Designing a minibinder against a bacterial PIN domain-containing protein

Target sequence: MNYLLDTHAFIWLNGSPSRLSPRVTALCSDPAHTLWLSLVSVWEMQIKLRLGKLRLPAPLPTIISSQQTTNRIQLLSIELPHILMLDLLPDHHKDPFDRLLITQAQRESFILITNDPLIARYSVAVLW

Starting binder: MSEEQKEVLREKLELAKRDPKMLEVYEDYKRLVEAGIVDEKMLENAKLVAKLKEEELKEKEAKQ

Here is the predicted structure of the unmutated complex.
Amino acid sequence: MNYLLDTHAFIWLNGSPSRLSPRVTALCSDPAHTLWLSLVSVWEMQIKLRLGKLRLPAPLPTIISSQQTTNRIQLLSIELPHILMLDLLPDHHKDPFDRLLITQAQRESFILITNDPLIARYSVAVLW
Amino acid sequence: MSEEQKEVLREKLELAKRDPKMLEVYEDYKRLVEAGIVDEKMLENAKLVAKLKEEELKEKEAKQ
Repeated sequence: MNYLLDTHAFIWLNGSPSRLSPRVTALCSDPAHTLWLSLVSVWEMQIKLRLGKLRLPAPLPTIISSQQTTNRIQLLSIELPHILMLDLLPDHHKDPFDRLLITQAQRESFILITNDPLIARYSVAVLW
Repeated sequence: MSEEQKEVLREKLELAKRDPKMLEVYEDYKRLVEAGIVDEKMLENAKLVAKLKEEELKEKEAKQ
């Protein structure tokens, strides 16, 4: 199974893993599954770091490289269909980063790891 | 619309009878189908959405 972490799930996986649900914790440790981090989330973290709205225990490039080793996280690129599908996405969720994660998960058939109840209102597989 | 796409639409409507929040999920999937962009991979995603909701409802019923 392919799982796409939302931005907060990734931040918790890296620095506060006890905040993850038992189900998310179990799937992250199972080598039969593939964990993905979108470049959308990397971009969001870069913005929040620059604005002082996010603090991380190490530089972002170091965190990403470490997670690629520790949790075998794969990076998901942004593709044109992900962006164009935004026109079809209902306005339940207004956060542009989360909206793009939803269209990526729909297009790529990934299960989105999130506890955001607004995301569950879309035709997208969610888990927490 | 293919027969598989129709079957998934019916399945989501049946789930909406048990959880009204599934009505918005149904309408979102229907919009994607009507736009003509649902390929085989996206159909797999729609089937997975229904499967996970069914499992969620069964778990809630088991804990009552």

Every structure and outcome here is computed rather than measured, with effects on binding judged from how well the predicted interfaces score.

What happens when V49Y puts an aromatic ring on the binder's third helix?

Prediction: The variant scores far below the starting design, which remains the baseline. Val49 rests against the target's Val124 and Ala125, whereas with tyrosine no reliable complex emerges. The ring is probably too large for a spot that suits a compact, nonpolar side chain.

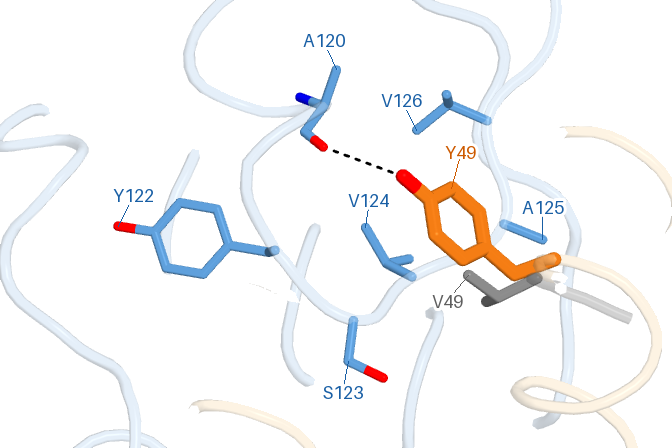
V49Y near the target's Ser123, Val124 and Ala125, with the old side chain in gray, the new one in orange and target residues in blue. Each close-up shows one of several predicted models, with close polar atoms joined by dashes; the description keeps to bonds found in a majority of the models.

How does N45H, one turn earlier on that helix, fare?

Prediction: The edit is predicted to be helpful, and this variant becomes the baseline. Asn45 touches the target's Ser109 and hydrogen-bonds to it and to the Ser123 backbone. His45 bonds to Ser109 and the Ala125 backbone, and also lies against Gln106 and Val124. Its flat, polar ring seems to cover more surface while still supplying hydrogen bonds.

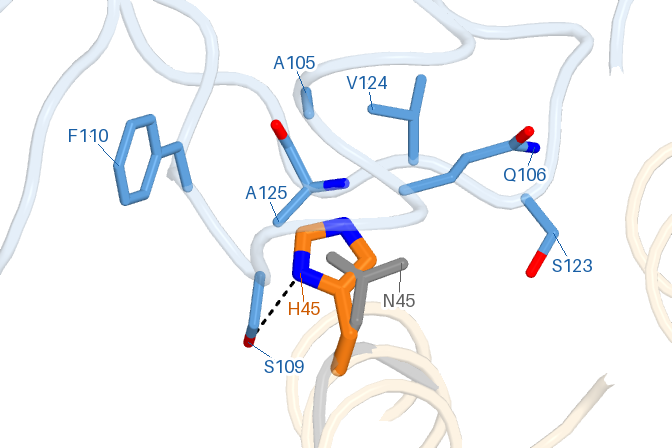
N45H among the target's Gln106, Ser109, Ser123, Val124 and Ala125.

What about V49T, which swaps a methyl group for a hydroxyl?

Prediction: Predicted affinity is lower, so Val49 stays. Threonine gains a hydrogen bond to the target's Ala125 backbone but gives up valine's packing against Val124 and Ala125. Together with the tyrosine result, this suggests that the site prefers a side chain that is both small and hydrophobic.

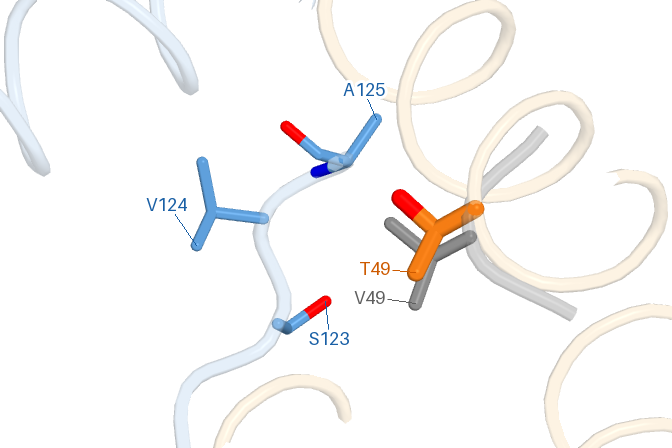
V49T beside the target's Val124 and Ala125.

Does E59L, near the end of the third helix, make a difference?

Prediction: It is predicted to be very harmful and is dropped. Glu59 has no lasting contact with the target, yet the leucine variant cannot be placed with confidence. The contacts do not explain this, though losing a charge may disturb the binder's own helix.

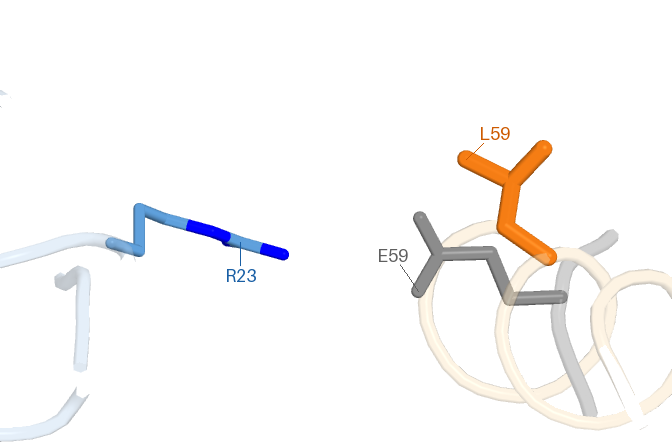
E59L overlaid on the baseline's pose, with the target's Arg23.

What does R31T do on the binder's second helix?

Prediction: This variant falls far below the baseline in score, and arginine is retained. Arg31 leans on the target's Leu88, while threonine leaves the binding pose uncertain. A short side chain that branches next to the backbone has less reach and tends to suit helices poorly, and either could matter here.

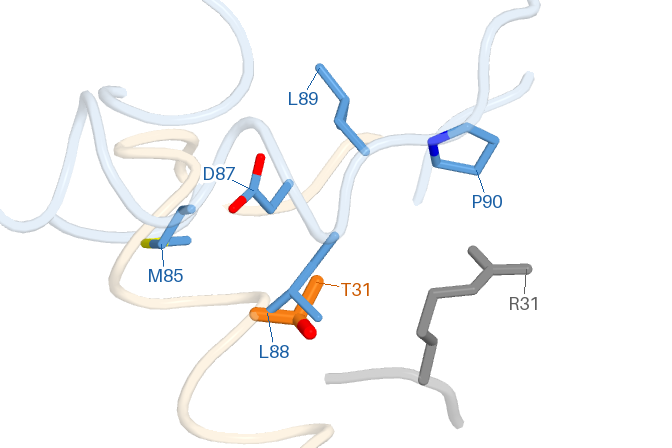
R31T superimposed on the baseline's pose, near the target's Leu88 and Pro90.

How does glutamine compare with histidine in H45Q?

Prediction: Predicted affinity is much lower, so His45 remains. The histidine fits against the target's Gln106, Ser109, Val124 and Ala125, with hydrogen bonds to Ser109 and the Ala125 backbone. Glutamine yields no dependable complex. Since the shorter asparagine does give one, an amide is acceptable here, and glutamine's length and flexibility may be the problem.

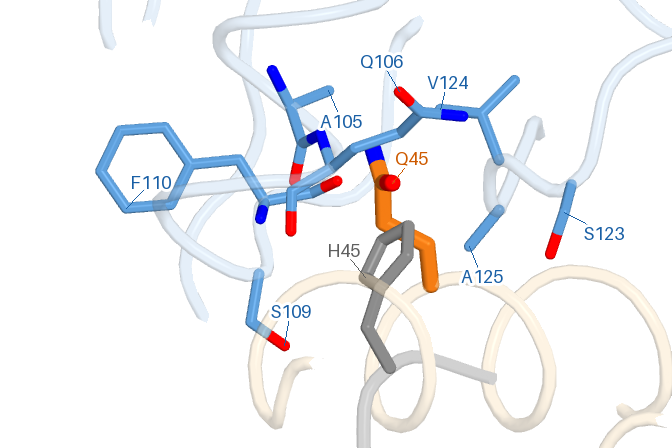
H45Q laid onto the baseline's pose, among the target's Gln106, Ser109, Val124 and Ala125.

What follows from D39G, in the loop between the second and third helices?

Prediction: The edit is predicted to be strongly harmful and is discarded. Asp39 only grazes the target's Arg107 in this baseline, although they form a salt bridge in the starting design. With glycine, the model settles on no trustworthy pose. Removing the charge and loosening the loop that positions the third helix are both plausible causes.

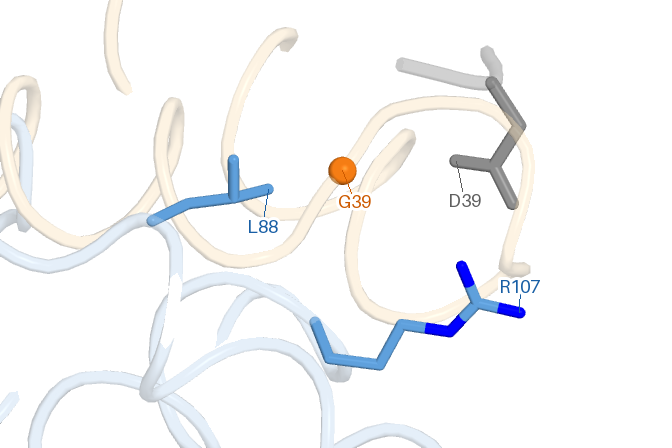
D39G placed on the baseline's pose, with the target's Leu88 and Arg107.

What is the effect of L52F, a larger hydrophobic residue on the third helix?

Prediction: The variant scores about level with the baseline, which keeps Leu52. Leucine touches the target's Ala125, and phenylalanine reaches Ile111 and Leu127 as well. Elsewhere, the binder's Arg31 picks up a hydrogen bond to the target's Leu88 backbone. There appears to be room for a ring, but the wider contact brings no clear predicted gain.

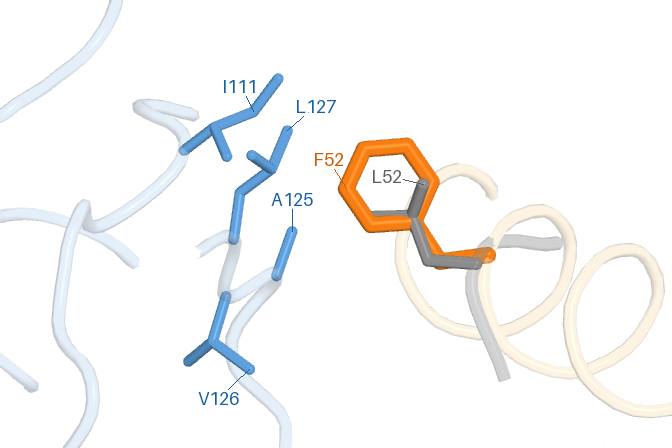
L52F against the target's Ile111, Ala125 and Leu127.

What happens when L32Q makes a position on the second helix polar?

Prediction: Predicted affinity is higher, and Gln32 joins the baseline. Leu32 packs against the target's Leu88, whereas glutamine hydrogen-bonds to the target's Gln106. The binder's Ala35 and Ile37 also cover Leu88 in the starting design, so leucine may be dispensable here, leaving the position free to serve a polar partner.

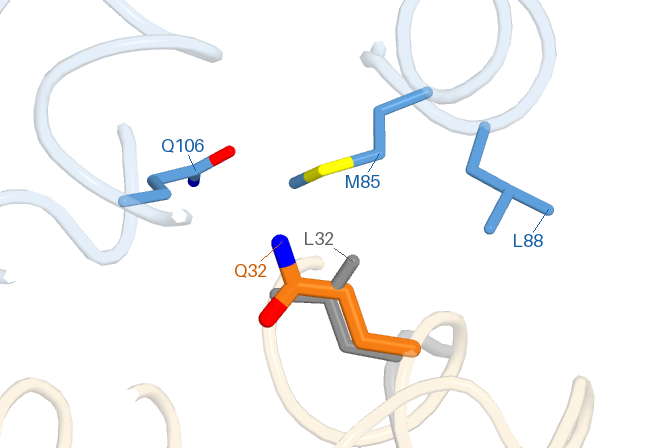
L32Q with the target's Met85, Leu88 and Gln106.

And K12Y, over on the binder's first helix?

Prediction: The variant scores above the baseline and replaces it. Lys12 hardly meets the target's Ser123, but Tyr12 forms a hydrogen bond with it. The binder's Glu24 also gains packing against the target's Arg121. The stiff ring probably holds its hydroxyl in place better than flexible lysine holds its amine, drawing the first helix into the interface.

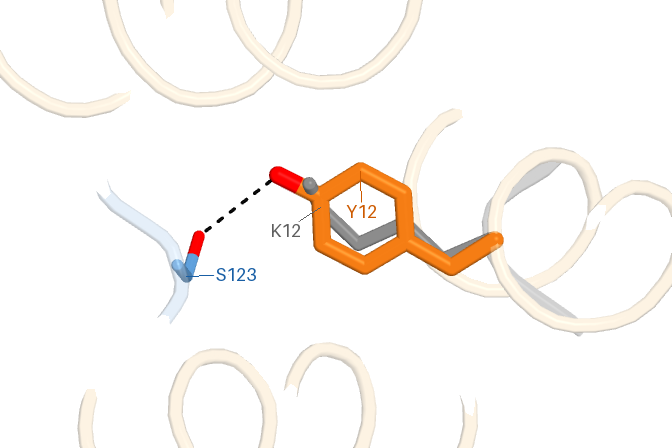
K12Y next to the target's Ser123.

How does K41L, near the start of the third helix, turn out?

Prediction: It scores far below the baseline, so Lys41 is kept. Lysine lies along the target's Glu108 and Ser109 and makes a salt bridge with Glu108. The leucine variant has no convincing docked structure. A hydrophobic tip cannot pair with the glutamate, which likely accounts for much of the loss.

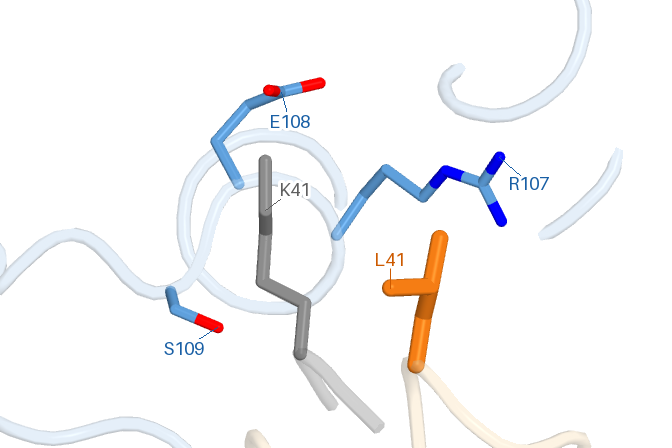
K41L beside the target's Arg107, Glu108 and Ser109.

What if E44Q removes a negative charge from the same helix?

Prediction: The edit is predicted to be harmless, but offers no advantage and is not adopted. Glu44 just brushes the target's Ser109, and glutamine makes no persistent contact. The charge at this edge of the interface seems to matter little.

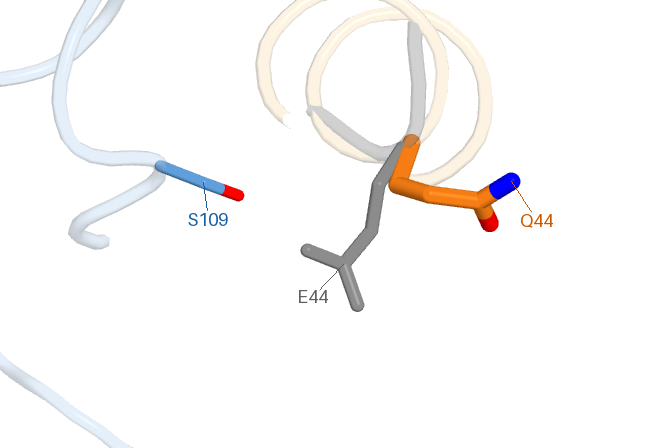
E44Q near the target's Ser109.

Back on the second helix, what does R31Q do?

Prediction: Predicted affinity is about unchanged, and Arg31 stays. In the present baseline, arginine hydrogen-bonds to the target's Leu88 backbone and rests on Pro90, while glutamine only skims Leu88. Neither those contacts nor the positive charge looks essential. The earlier threonine result may therefore reflect its short, branched shape, although it comes from a different baseline.

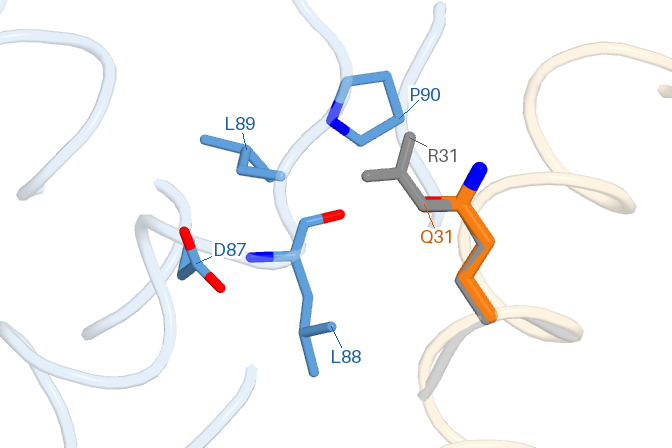
R31Q with the target's Leu88 and Pro90.

What comes of adding a hydroxyl to the third helix with A46S?

Prediction: The score is much the same, so the baseline retains Ala46. Alanine makes only glancing contact with the target's Ser123, and serine finds no regular partner. The binder's Leu52 gains packing on the target's Ile111, without evident benefit. Either small residue appears to fit.

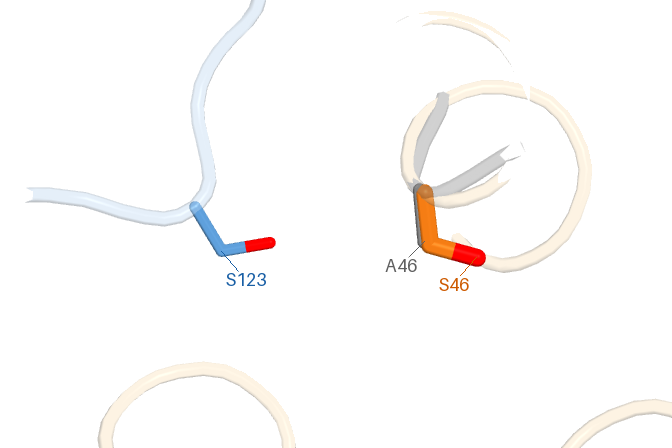
A46S close to the target's Ser123.

How does the second helix respond to V25Y?

Prediction: This edit is predicted to be harmful, and Val25 is kept. Like valine, tyrosine packs against the target's Arg121, Tyr122 and Ser123, and it adds hydrogen bonds to the backbone of Ala120 and Tyr122. The binder's Arg31 and His45 gain contacts too. However, its Tyr12 loses the bond to the target's Ser123, and its Glu24 stops packing on His92 and Arg121. The bulky ring seems to shift its neighbours at a cost that the new bonds do not repay.

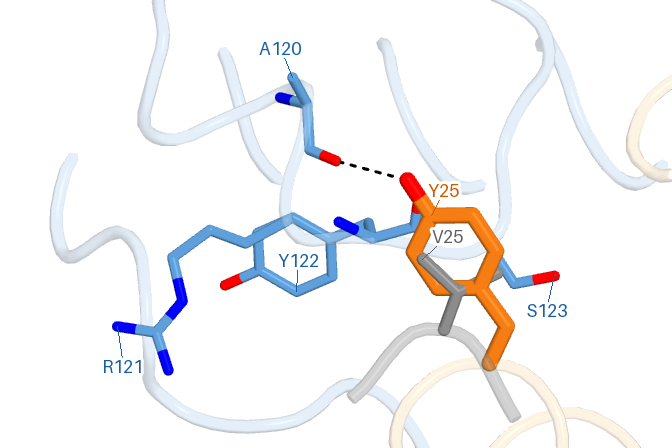
V25Y against the target's Ala120, Arg121, Tyr122 and Ser123.

What does histidine do in place of lysine in K41H?

Prediction: The variant scores below the baseline and is set aside. Lysine's packing and its salt bridge with the target's Glu108 give way to faint contact with Arg107, Glu108 and Ser109. Histidine is shorter and mostly uncharged at neutral pH. As with leucine, the result points to a need for a long, positively charged side chain.

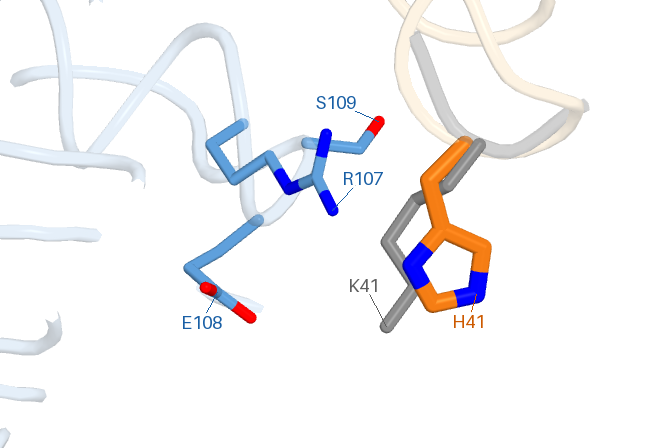
K41H near the target's Arg107, Glu108 and Ser109.

What about V25L, which lengthens the side chain by one carbon?

Prediction: Leucine is predicted to be harmless, with no gain to displace Val25. Both residues sit against the target's Arg121, Tyr122 and Ser123. With leucine, the binder's Glu24 and Asp28 lose their packing on the target's Arg121 and Tyr122, respectively. The site apparently absorbs a little extra bulk more readily than a whole tyrosine ring.

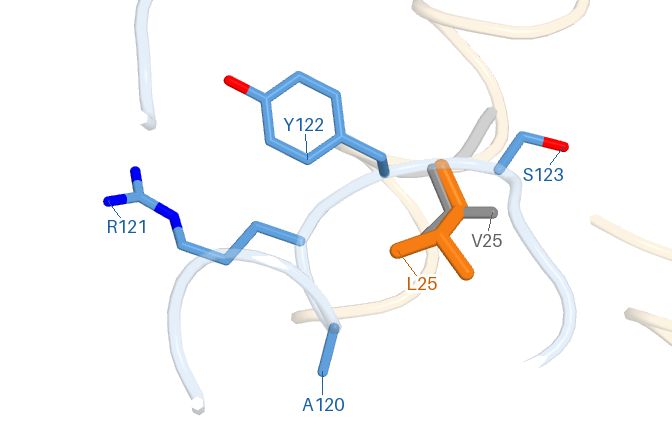
V25L against the target's Arg121, Tyr122 and Ser123.

What happens when A46P introduces proline into the third helix?

Prediction: Predicted affinity is far lower, and alanine stays. Ala46 scarcely touches the target's Ser123, yet the proline variant gives no credible complex. Since serine is tolerated, the likely cause lies in the backbone. Proline cannot donate a helical hydrogen bond and may bend the helix right beside the binder's His45.

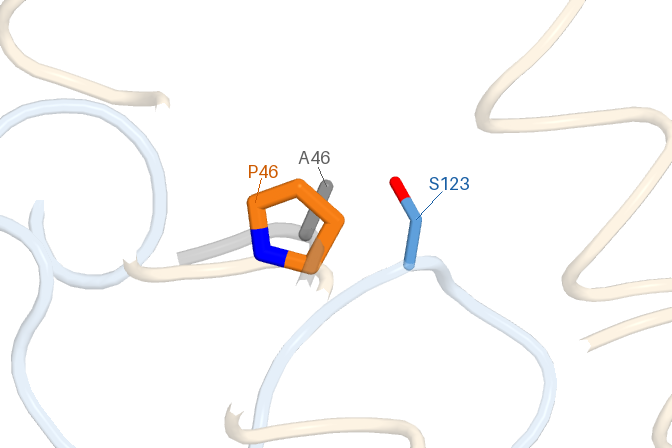
A46P near the target's Ser123.

How does E24N, a shorter and neutral residue on the second helix, compare?

Prediction: It scores roughly even with the baseline, so Glu24 is retained. Both side chains pack on the target's His92 and Arg121, and asparagine replaces the salt bridge to Arg121 with a hydrogen bond. The binder's Lys21 and Val25 also make new contacts with Arg121, and its Val49 with the target's Ser123. These may offset the lost charge pairing.

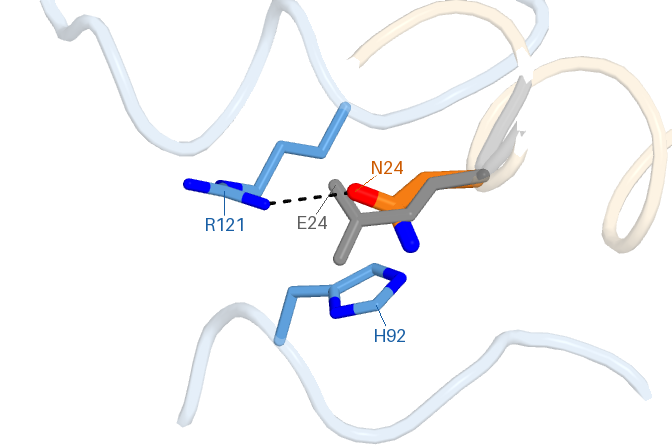
E24N with the target's His92 and Arg121.

The best design overall carries N45H, L32Q and K12Y. It scores far above the starting binder, and its interface is predicted with confidence.

Final binder: MSEEQKEVLREYLELAKRDPKMLEVYEDYKRQVEAGIVDEKMLEHAKLVAKLKEEELKEKEAKQ

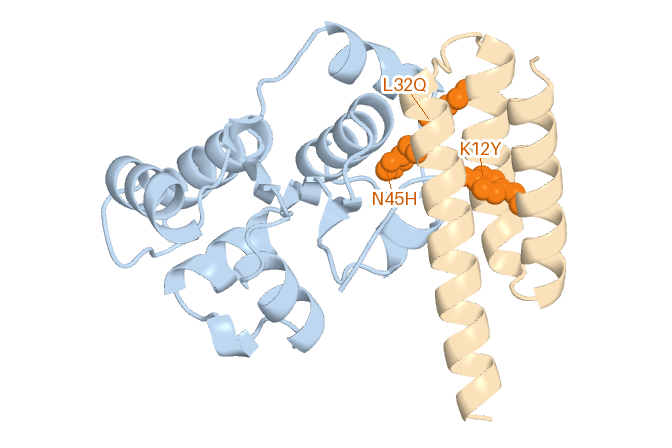
The final complex, with the target in pale blue, the binder in pale orange and the side chains that differ from the start as orange spheres.

What, then, does this target want from a binder? The predictions favor compact hydrophobic packing on the target's stretch from Arg121 to Ala125, with valine or leucine at binder position 25, valine at 49 and leucine or phenylalanine at 52. Around this they favor well-placed hydrogen bonds, from the binder's His45 to the target's Ser109 and Ala125 backbone, from Gln32 to the target's Gln106, and from Tyr12 to the target's Ser123.

Among the binder's charged residues, they favor keeping Lys41 opposite the target's Glu108 and Asp39 opposite its Arg107, along with Glu59 for reasons the contacts leave open. Positions 24, 31 and 44 accept the neutral amides tried there. The binder's Asp28, Ala35, Ile37, Met42 and Leu48 also line the modelled interface but remain untested.

The predictions argue against tyrosine at binder positions 25 and 49, threonine at 31 and 49, leucine or histidine at 41, glutamine at 45, glycine at 39 and proline at 46. A new hydrogen bond tends to be favored only when it leaves the important packing around it intact.